# Side-chain requirements of a minibinder against Helicobacter RsfS

The target is the ribosomal silencing factor RsfS from Helicobacter. The site spans a set of strands bearing hydrophobic and acidic side chains, a neighbouring aromatic loop and a helical segment. A 93-residue minibinder addresses it mainly through its helices 3 and 4. All structures and outcomes described here are computed, and none has been tested experimentally.

Target sequence: MQNNRQEIIHFIQQLLEDKKGENIEIFDLKDTDYFVDYVMIATAFVDKHALALLDTLKKELKQKGESFFNIDDENPDWIVADLGDIIVHIFTENQRKKFNLEEFLSKIAMQQRLES

Starting binder sequence: GYLKQFPDYLEIYEKALKDPSTYREKIKEAVSLFIKRHPKFKEMLIAFANYLLSRLSDPASLKIIFRFILFVLKSILIRLDKKRRAREGKGNN

The predicted pose of the binder on its target:
Amino acid sequence: MQNNRQEIIHFIQQLLEDKKGENIEIFDLKDTDYFVDYVMIATAFVDKHALALLDTLKKELKQKGESFFNIDDENPDWIVADLGDIIVHIFTENQRKKFNLEEFLSKIAMQQRLES
Amino acid sequence: GYLKQFPDYLEIYEKALKDPSTYREKIKEAVSLFIKRHPKFKEMLIAFANYLLSRLSDPASLKIIFRFILFVLKSILIRLDKKRRAREGKGNN
């Protein structure tokens, strides 16, 4: 089986960093009960920047042969994009602090390690 | 034969978005079948919804949380459809 998912995750991280996405966090959830293997979270400065990050991901990942299962960009202060085994969240800073999704995901990852 | 075993969850979801009153029971049936096949997801979805609701600071956030929960449901249904197609040989085997 190909080992490209870590390569795709690194590629996404580089794309987001190159376009000034900040505070990128990656959660490995493969051994948990979560419905995807990986979640990535990044911060955009403003709504327009979040949409530009998404547009960059759409263009560059298509060239890598990736396709999106689902995208929700109706609220640019919280964009969600599903690649199948990877979900990317792009928040503005205020929305990221408001929902603090990474705390929830960290608890899921920690609980699975304690049970093993 | 395989159509009788696996409902088209994605089609049901998309129709329910357009006409919720007509497809309400079909959505309940699809969610029930998903939870029956993935029993730990019921507990995770409840914990997830409770966590997001605990972060609620205004009524406008309810719509955002609801849309995200619908996004998660659609993503799960897409995964079930892909597993069904792979099992039926549609994805080559």
């Amino acid at each position: 089986m190909q080992n490209n998912r870590q390569e795709i995750i690194h590629f996404i991280q580089q794309l987001l960093e190159d376009k000034k996405g900040e505070n990128i966090e990656i959660f490995d959830l493969k051994d948990t009960d979560y419905f995807v293997d990986y979640v990535m979270i990044a911060t955009a400065f403003v709504d327009k920047h979040a949409l530009a990050l998404l547009d960059t991901l759409k263009k560059e990942l298509k060239q890598k042969g990736e396709s999106f299962f689902n995208i929700d960009d109706e609220n640019p202060d919280w964009i969600v994009a599903d690649l199948g085994d990877i979900i990317v969240h792009i928040f503005t800073e205020n929305q990221r602090k408001k929902f603090n999704l990474e705390e929830f995901l960290s608890k899921i990852a920690m609980q699975q390690r304690l049970e093993s | 034969g395989y159509l009788k075993q696996f409902p088209d969850y994605l089609e049901i979801y998309e129709k329910a978005l357009k006409d919720p009153s007509t497809y309400r029971e079909k959505i309940k049936e699809a969610v029930s079948l998903f939870i029956k096949r993935h029993p730990k997801f019921k507990e995770m979805l409840i914990a997830f919804a409770n966590y997001l609701l605990s972060r609620l600071s205004d009524p406008a956030s309810l719509k955002i949380i609801f849309r995200f929960i619908l996004f998660v449901l659609k993503s799960i249904l897409i995964r079930l459809d892909k597993k069904r197609r792979a099992r039926e040989g549609k994805g080559n085997n």

Each variant is compared with the parent sequence, meaning the best design up to that point. Target residues are identified as such, and all others belong to the binder.

## The rim of the interface

The K82F variant shows unchanged predicted binding to the target. Lys82, on helix 4, rests against target Phe69, whereas the phenylalanine finds no lasting partner, which suggests that this contact contributes little. The parent sequence is retained.

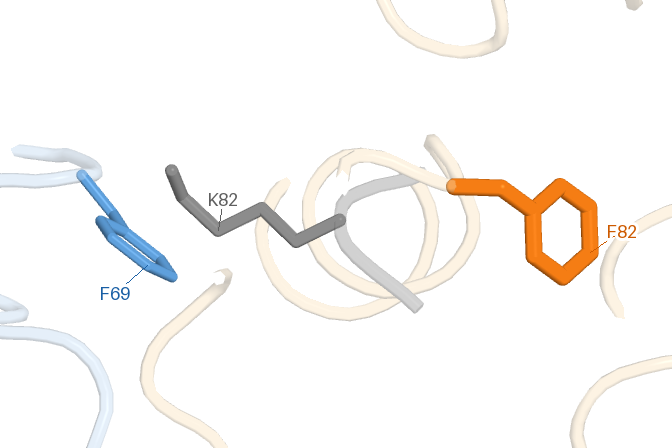
K82F beside target Phe69, with the old side chain in gray, the new one in orange and the target in blue. The close-ups each come from a single predicted structure, whose polar contacts are dashed; the discussion ignores those that don't recur across predictions.

The R67N variant will presumably bind on par with the parent sequence, and is not adopted. Arg67 forms a salt bridge with target Glu74, while the shorter, neutral asparagine makes no stable contact. The ion pair appears dispensable, as is common where water competes for charged groups.

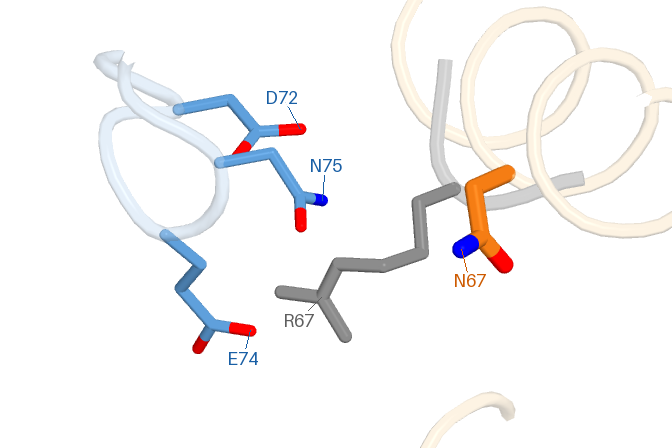
R67N with target Asp72, Glu74 and Asn75.

Where A47Y is made, the binder's computed affinity is preserved. Ala47, on helix 3, only grazes target Phe104, and tyrosine packs against it. The added aromatic contact brings no evident benefit, so alanine stays.

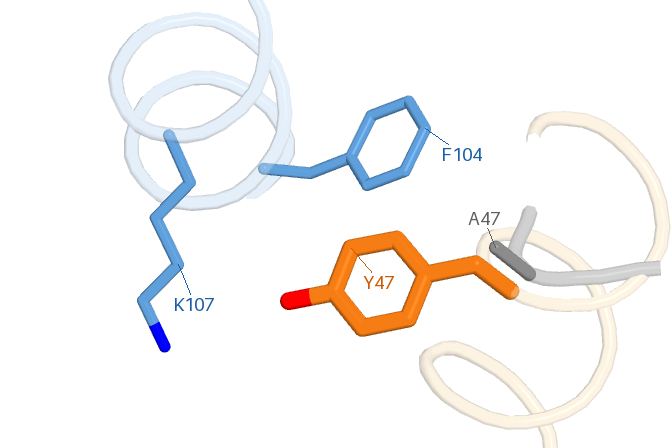
A47Y with target Phe104 and Lys107.

## Helix 4 against the target's strands and aromatic loop

With F71N, the modelled association with the target seems to hold. Phe71 lies across target Asn70, Ile71, Asp72, Val80 and Asp82, and asparagine exchanges this broad packing for a hydrogen bond to target Asp72. The polar contact may partly compensate for the ring, but the mutation is not carried forward.

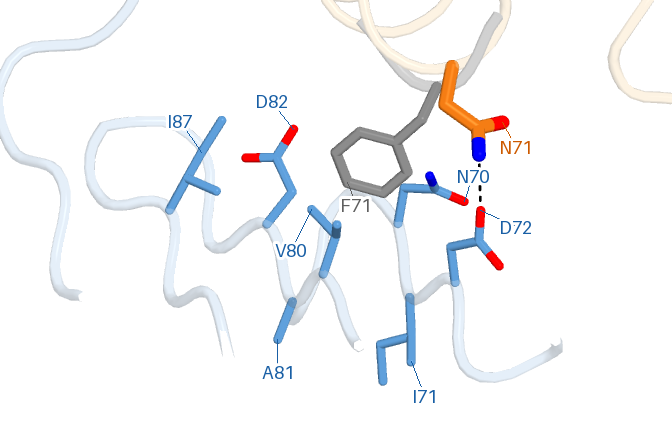
F71N with target strand residues including Asn70, Asp72, Val80 and Asp82.

Carrying S75Y, the binder is predicted to bind far worse than the parent sequence. Ser75 hydrogen-bonds to target Asp82, and the tyrosine variant cannot be placed reliably on the target. A bulky ring probably does not fit where the helix approaches the strands, and serine is kept.

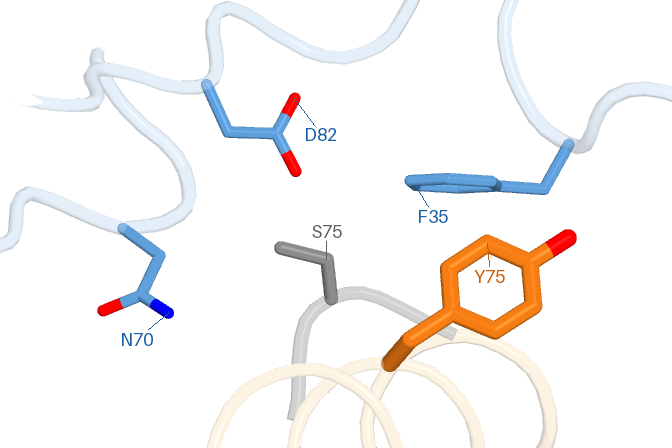
The S75Y variant laid onto the parent's pose, with target Phe35, Asn70 and Asp82.

With R79Y in place, the binder is expected to match the parent sequence. Arg79 lies against target Phe35 and Gly84, hydrogen-bonds to their backbones and pairs with target Asp82. Tyrosine keeps none of this, although new packing of Met44 and Leu45 on target Phe35 may offset the loss. Arginine remains.

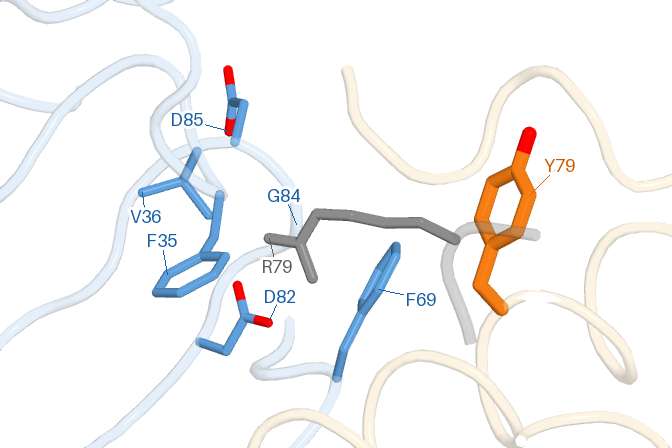
R79Y with target residues including Phe35, Asp82 and Gly84.

The V72I variant shows improved predicted binding and becomes the parent sequence. Both valine and isoleucine contact target Phe35, but in the variant Met44 also reaches that ring, and Phe48 meets target Tyr34. The extra carbon plausibly fills out the hydrophobic cluster around the target's aromatic loop.

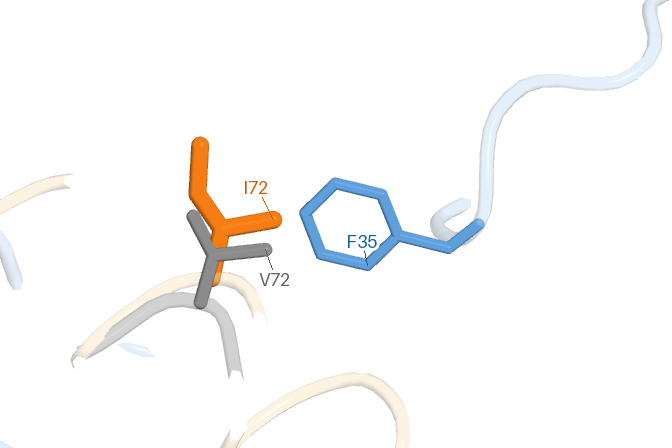
V72I with target Phe35.

The R79L variant will presumably bind about as well as this new parent, and is not taken up. Here Arg79 hydrogen-bonds to the backbones of target Phe35 and Gly84, whereas leucine merely brushes target Phe69. Tyr2 gains contact with target Phe35 and Val36 while some contacts elsewhere lapse, so repacking may again mask the loss.

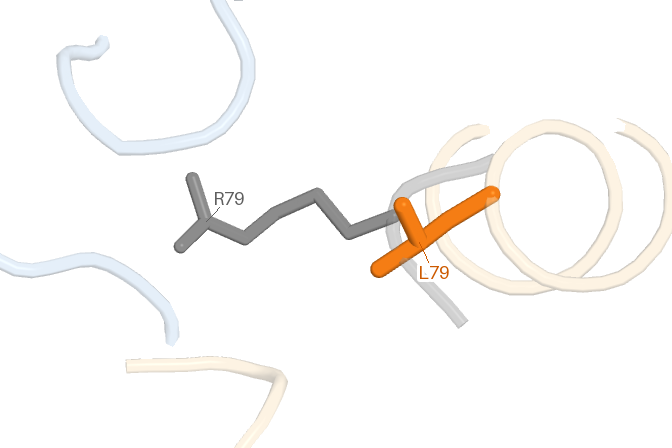
R79L, with the parent binder laid onto the variant's pose.

Where F71Y is made, predicted affinity falls sharply. The packing of Phe71 across the target's strands gives way to a complex with no dependable pose, and phenylalanine is retained. Because asparagine is tolerated here, polarity alone is an unlikely cause. More probably, there is no room for a hydroxyl at the tip of the ring.

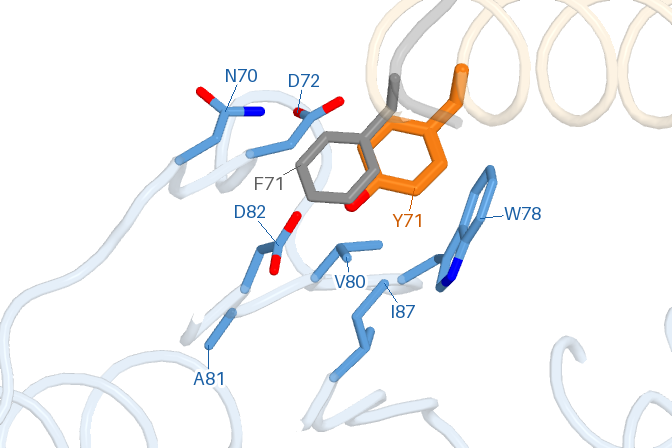
F71Y with target residues including Asp72, Trp78, Val80 and Ile87.

With R67K, the computed association seems to hold, leaving the parent sequence unchanged. In this parent Arg67 pairs with target Asp72 and touches target Glu74. Lysine instead lies against target Trp78 and hydrogen-bonds to its backbone, and the binder shifts on the target. As with asparagine, no particular salt bridge seems necessary.

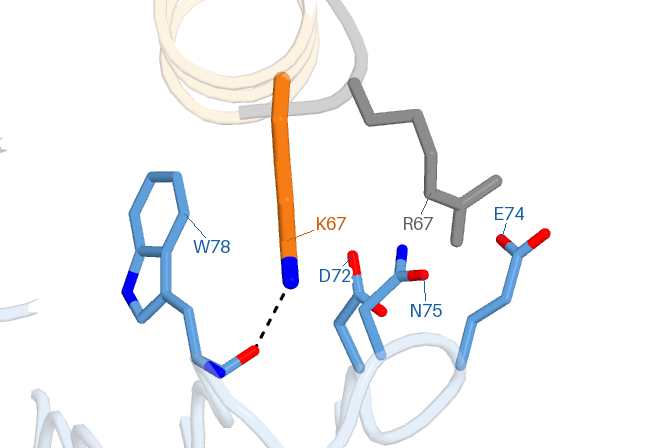
R67K with target Asp72, Glu74, Asn75 and Trp78.

Carrying I78V, the binder is expected to bind worse than the parent sequence, so isoleucine stays. Both side chains touch target Phe69, but valine presumably covers less of the ring. Packing is also lost elsewhere, between Phe48 and target Tyr34, Leu52 and target Phe99, and Ile76 and target Phe35.

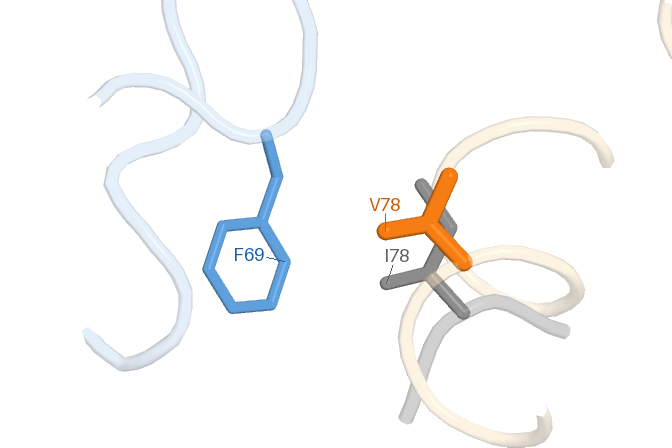
I78V with target Phe69.

## The end of helix 3 and the adjoining loop

With R55M in place, the binder is predicted to underperform the parent sequence. Arg55 hydrogen-bonds to the backbones of target Lys97 and Lys98 and lies against target Lys98 and Phe99. Methionine keeps only the packing on target Lys98, and the variant is set aside.

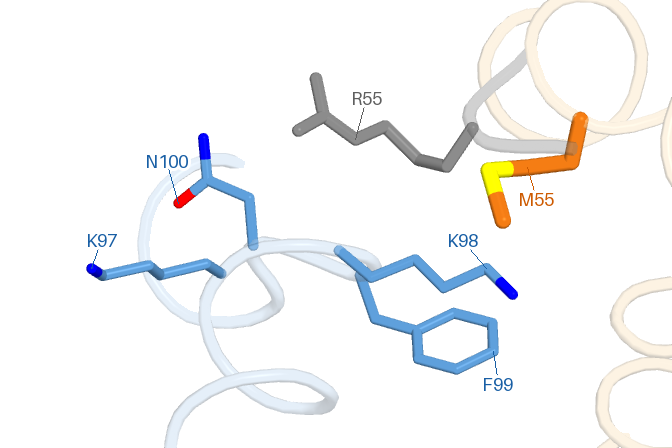
R55M with target Lys97, Lys98, Phe99 and Asn100.

The R55E variant shows essentially unchanged binding in the model and is not adopted. Glutamate holds none of the arginine's contacts, so lost hydrogen bonds cannot alone explain the methionine result. New contacts arise elsewhere, such as Phe41 with target Tyr34, but others disappear, and the difference between these variants remains unexplained.

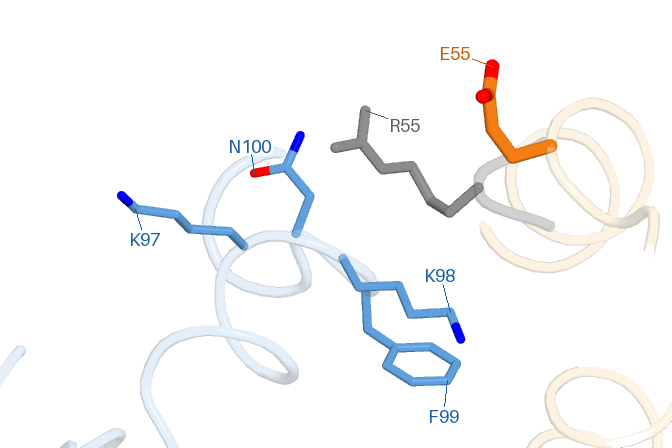
R55E with target Lys97, Lys98, Phe99 and Asn100.

The L56Q variant is predicted to bind far more strongly than the parent sequence, and replaces it. Leu56, in the loop between helices 3 and 4, has no persistent target contact. Glutamine hydrogen-bonds to the backbone of target Lys98 and packs against target Lys98 and Phe99, while Phe68 gains contact with target Leu101. The amide probably anchors the loop to a main-chain group that leucine cannot satisfy.

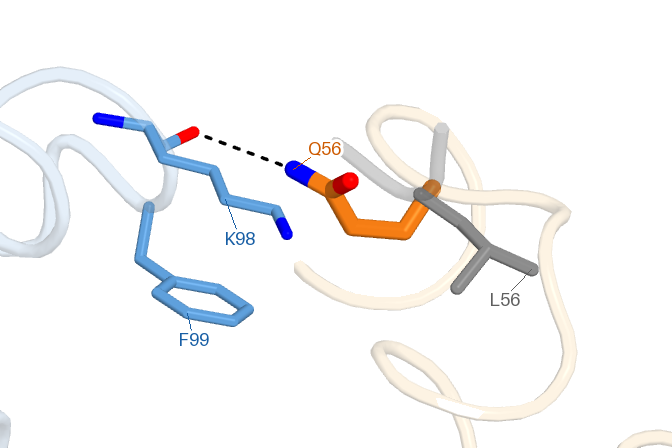
L56Q with target Lys98 and Phe99.

## The contact faces of helices 3 and 4

Where E43R is made, modelled affinity drops steeply, and glutamate is kept. Glu43 sits near the like-charged target Asp33, yet arginine forms neither a salt bridge there nor any other stable contact. The local contacts do not explain the result, although the loss of the distant hydrogen bond from Gln56 to target Lys98 may contribute.

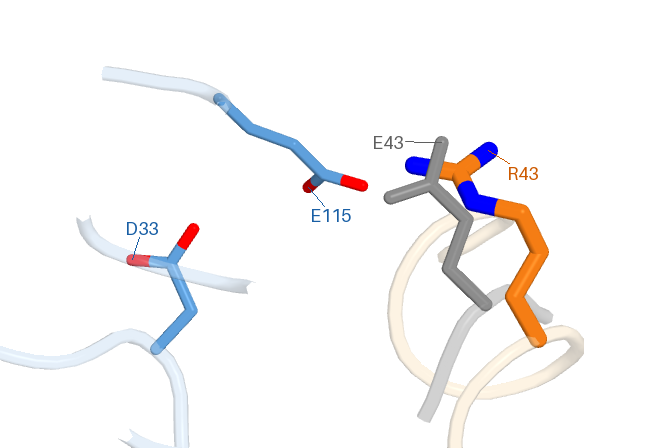
E43R with target Asp33 and Glu115.

With I64A, the predicted association improves, and the variant becomes the parent sequence. Ile64 touches target Trp78 and Phe99. Alanine keeps the tryptophan contact, and Ser61 now packs against target Phe99. The smaller side chain may let the start of helix 4 settle more comfortably against these rings.

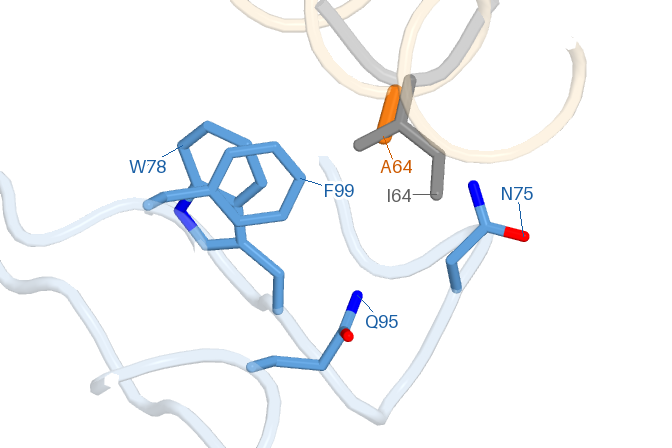
I64A with target Asn75, Trp78, Gln95 and Phe99.

Carrying R79M, the binder is expected to bind far worse than the parent sequence, which is retained. Methionine loses the arginine's hydrogen bonds to target Phe35 and Gly84 and its salt bridge with target Asp82, and Gln56 also loses its bond to target Lys98. Since tyrosine and leucine are tolerated in earlier parents, the cost may depend on the surrounding sequence or on how the rest of the interface adjusts.

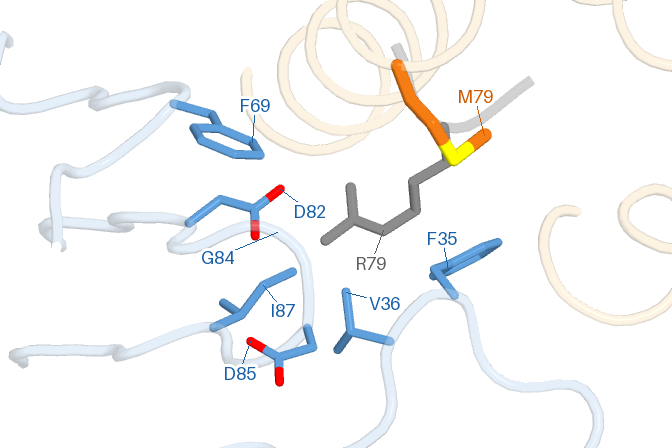
R79M with target residues including Phe35, Val36, Asp82 and Gly84.

## The interface as a whole

The best design of the series is V72I+L56Q+I64A. It is predicted to bind far better than the starting design, and its interface is modelled with confidence.

Final binder sequence: GYLKQFPDYLEIYEKALKDPSTYREKIKEAVSLFIKRHPKFKEMLIAFANYLLSRQSDPASLKAIFRFILFILKSILIRLDKKRRAREGKGNN

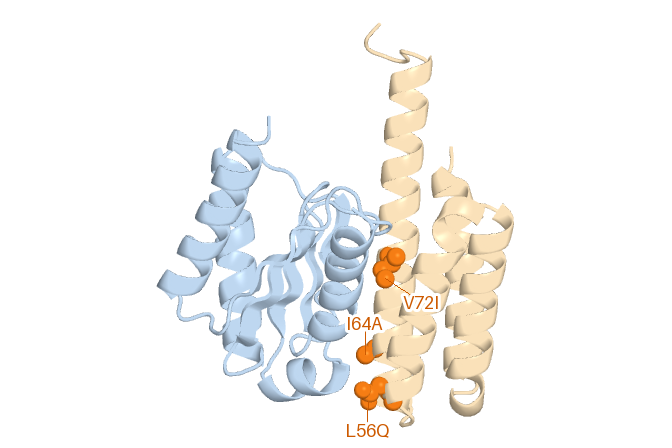
The final complex, with the target in pale blue, the binder in pale orange and the side chains that differ from the start as orange spheres.

The predictions favor hydrophobic side chains over the target's aromatic residues. Met44, Phe48, Ile72 and Ile76 surround target Tyr34 and Phe35, Phe48 and Tyr51 meet target Phe104, and Phe68 and Phe71 cover the strands, although most of these positions are not varied here. Size appears to matter locally, with isoleucine preferred to valine at positions 72 and 78, and alanine to isoleucine at position 64.

Among polar residues, the predictions favor glutamine at position 56, bonded to the backbone of target Lys98, and a small side chain such as serine at position 75, facing target Asp82. Arginine is the safest choice at positions 55 and 79, while positions 47, 67 and 82 tolerate the replacements tried. The changes to avoid, according to the predictions, are tyrosine at position 71 or 75, methionine at position 55 or 79, and arginine at position 43, however attractive that charge reversal looks beside target Asp33.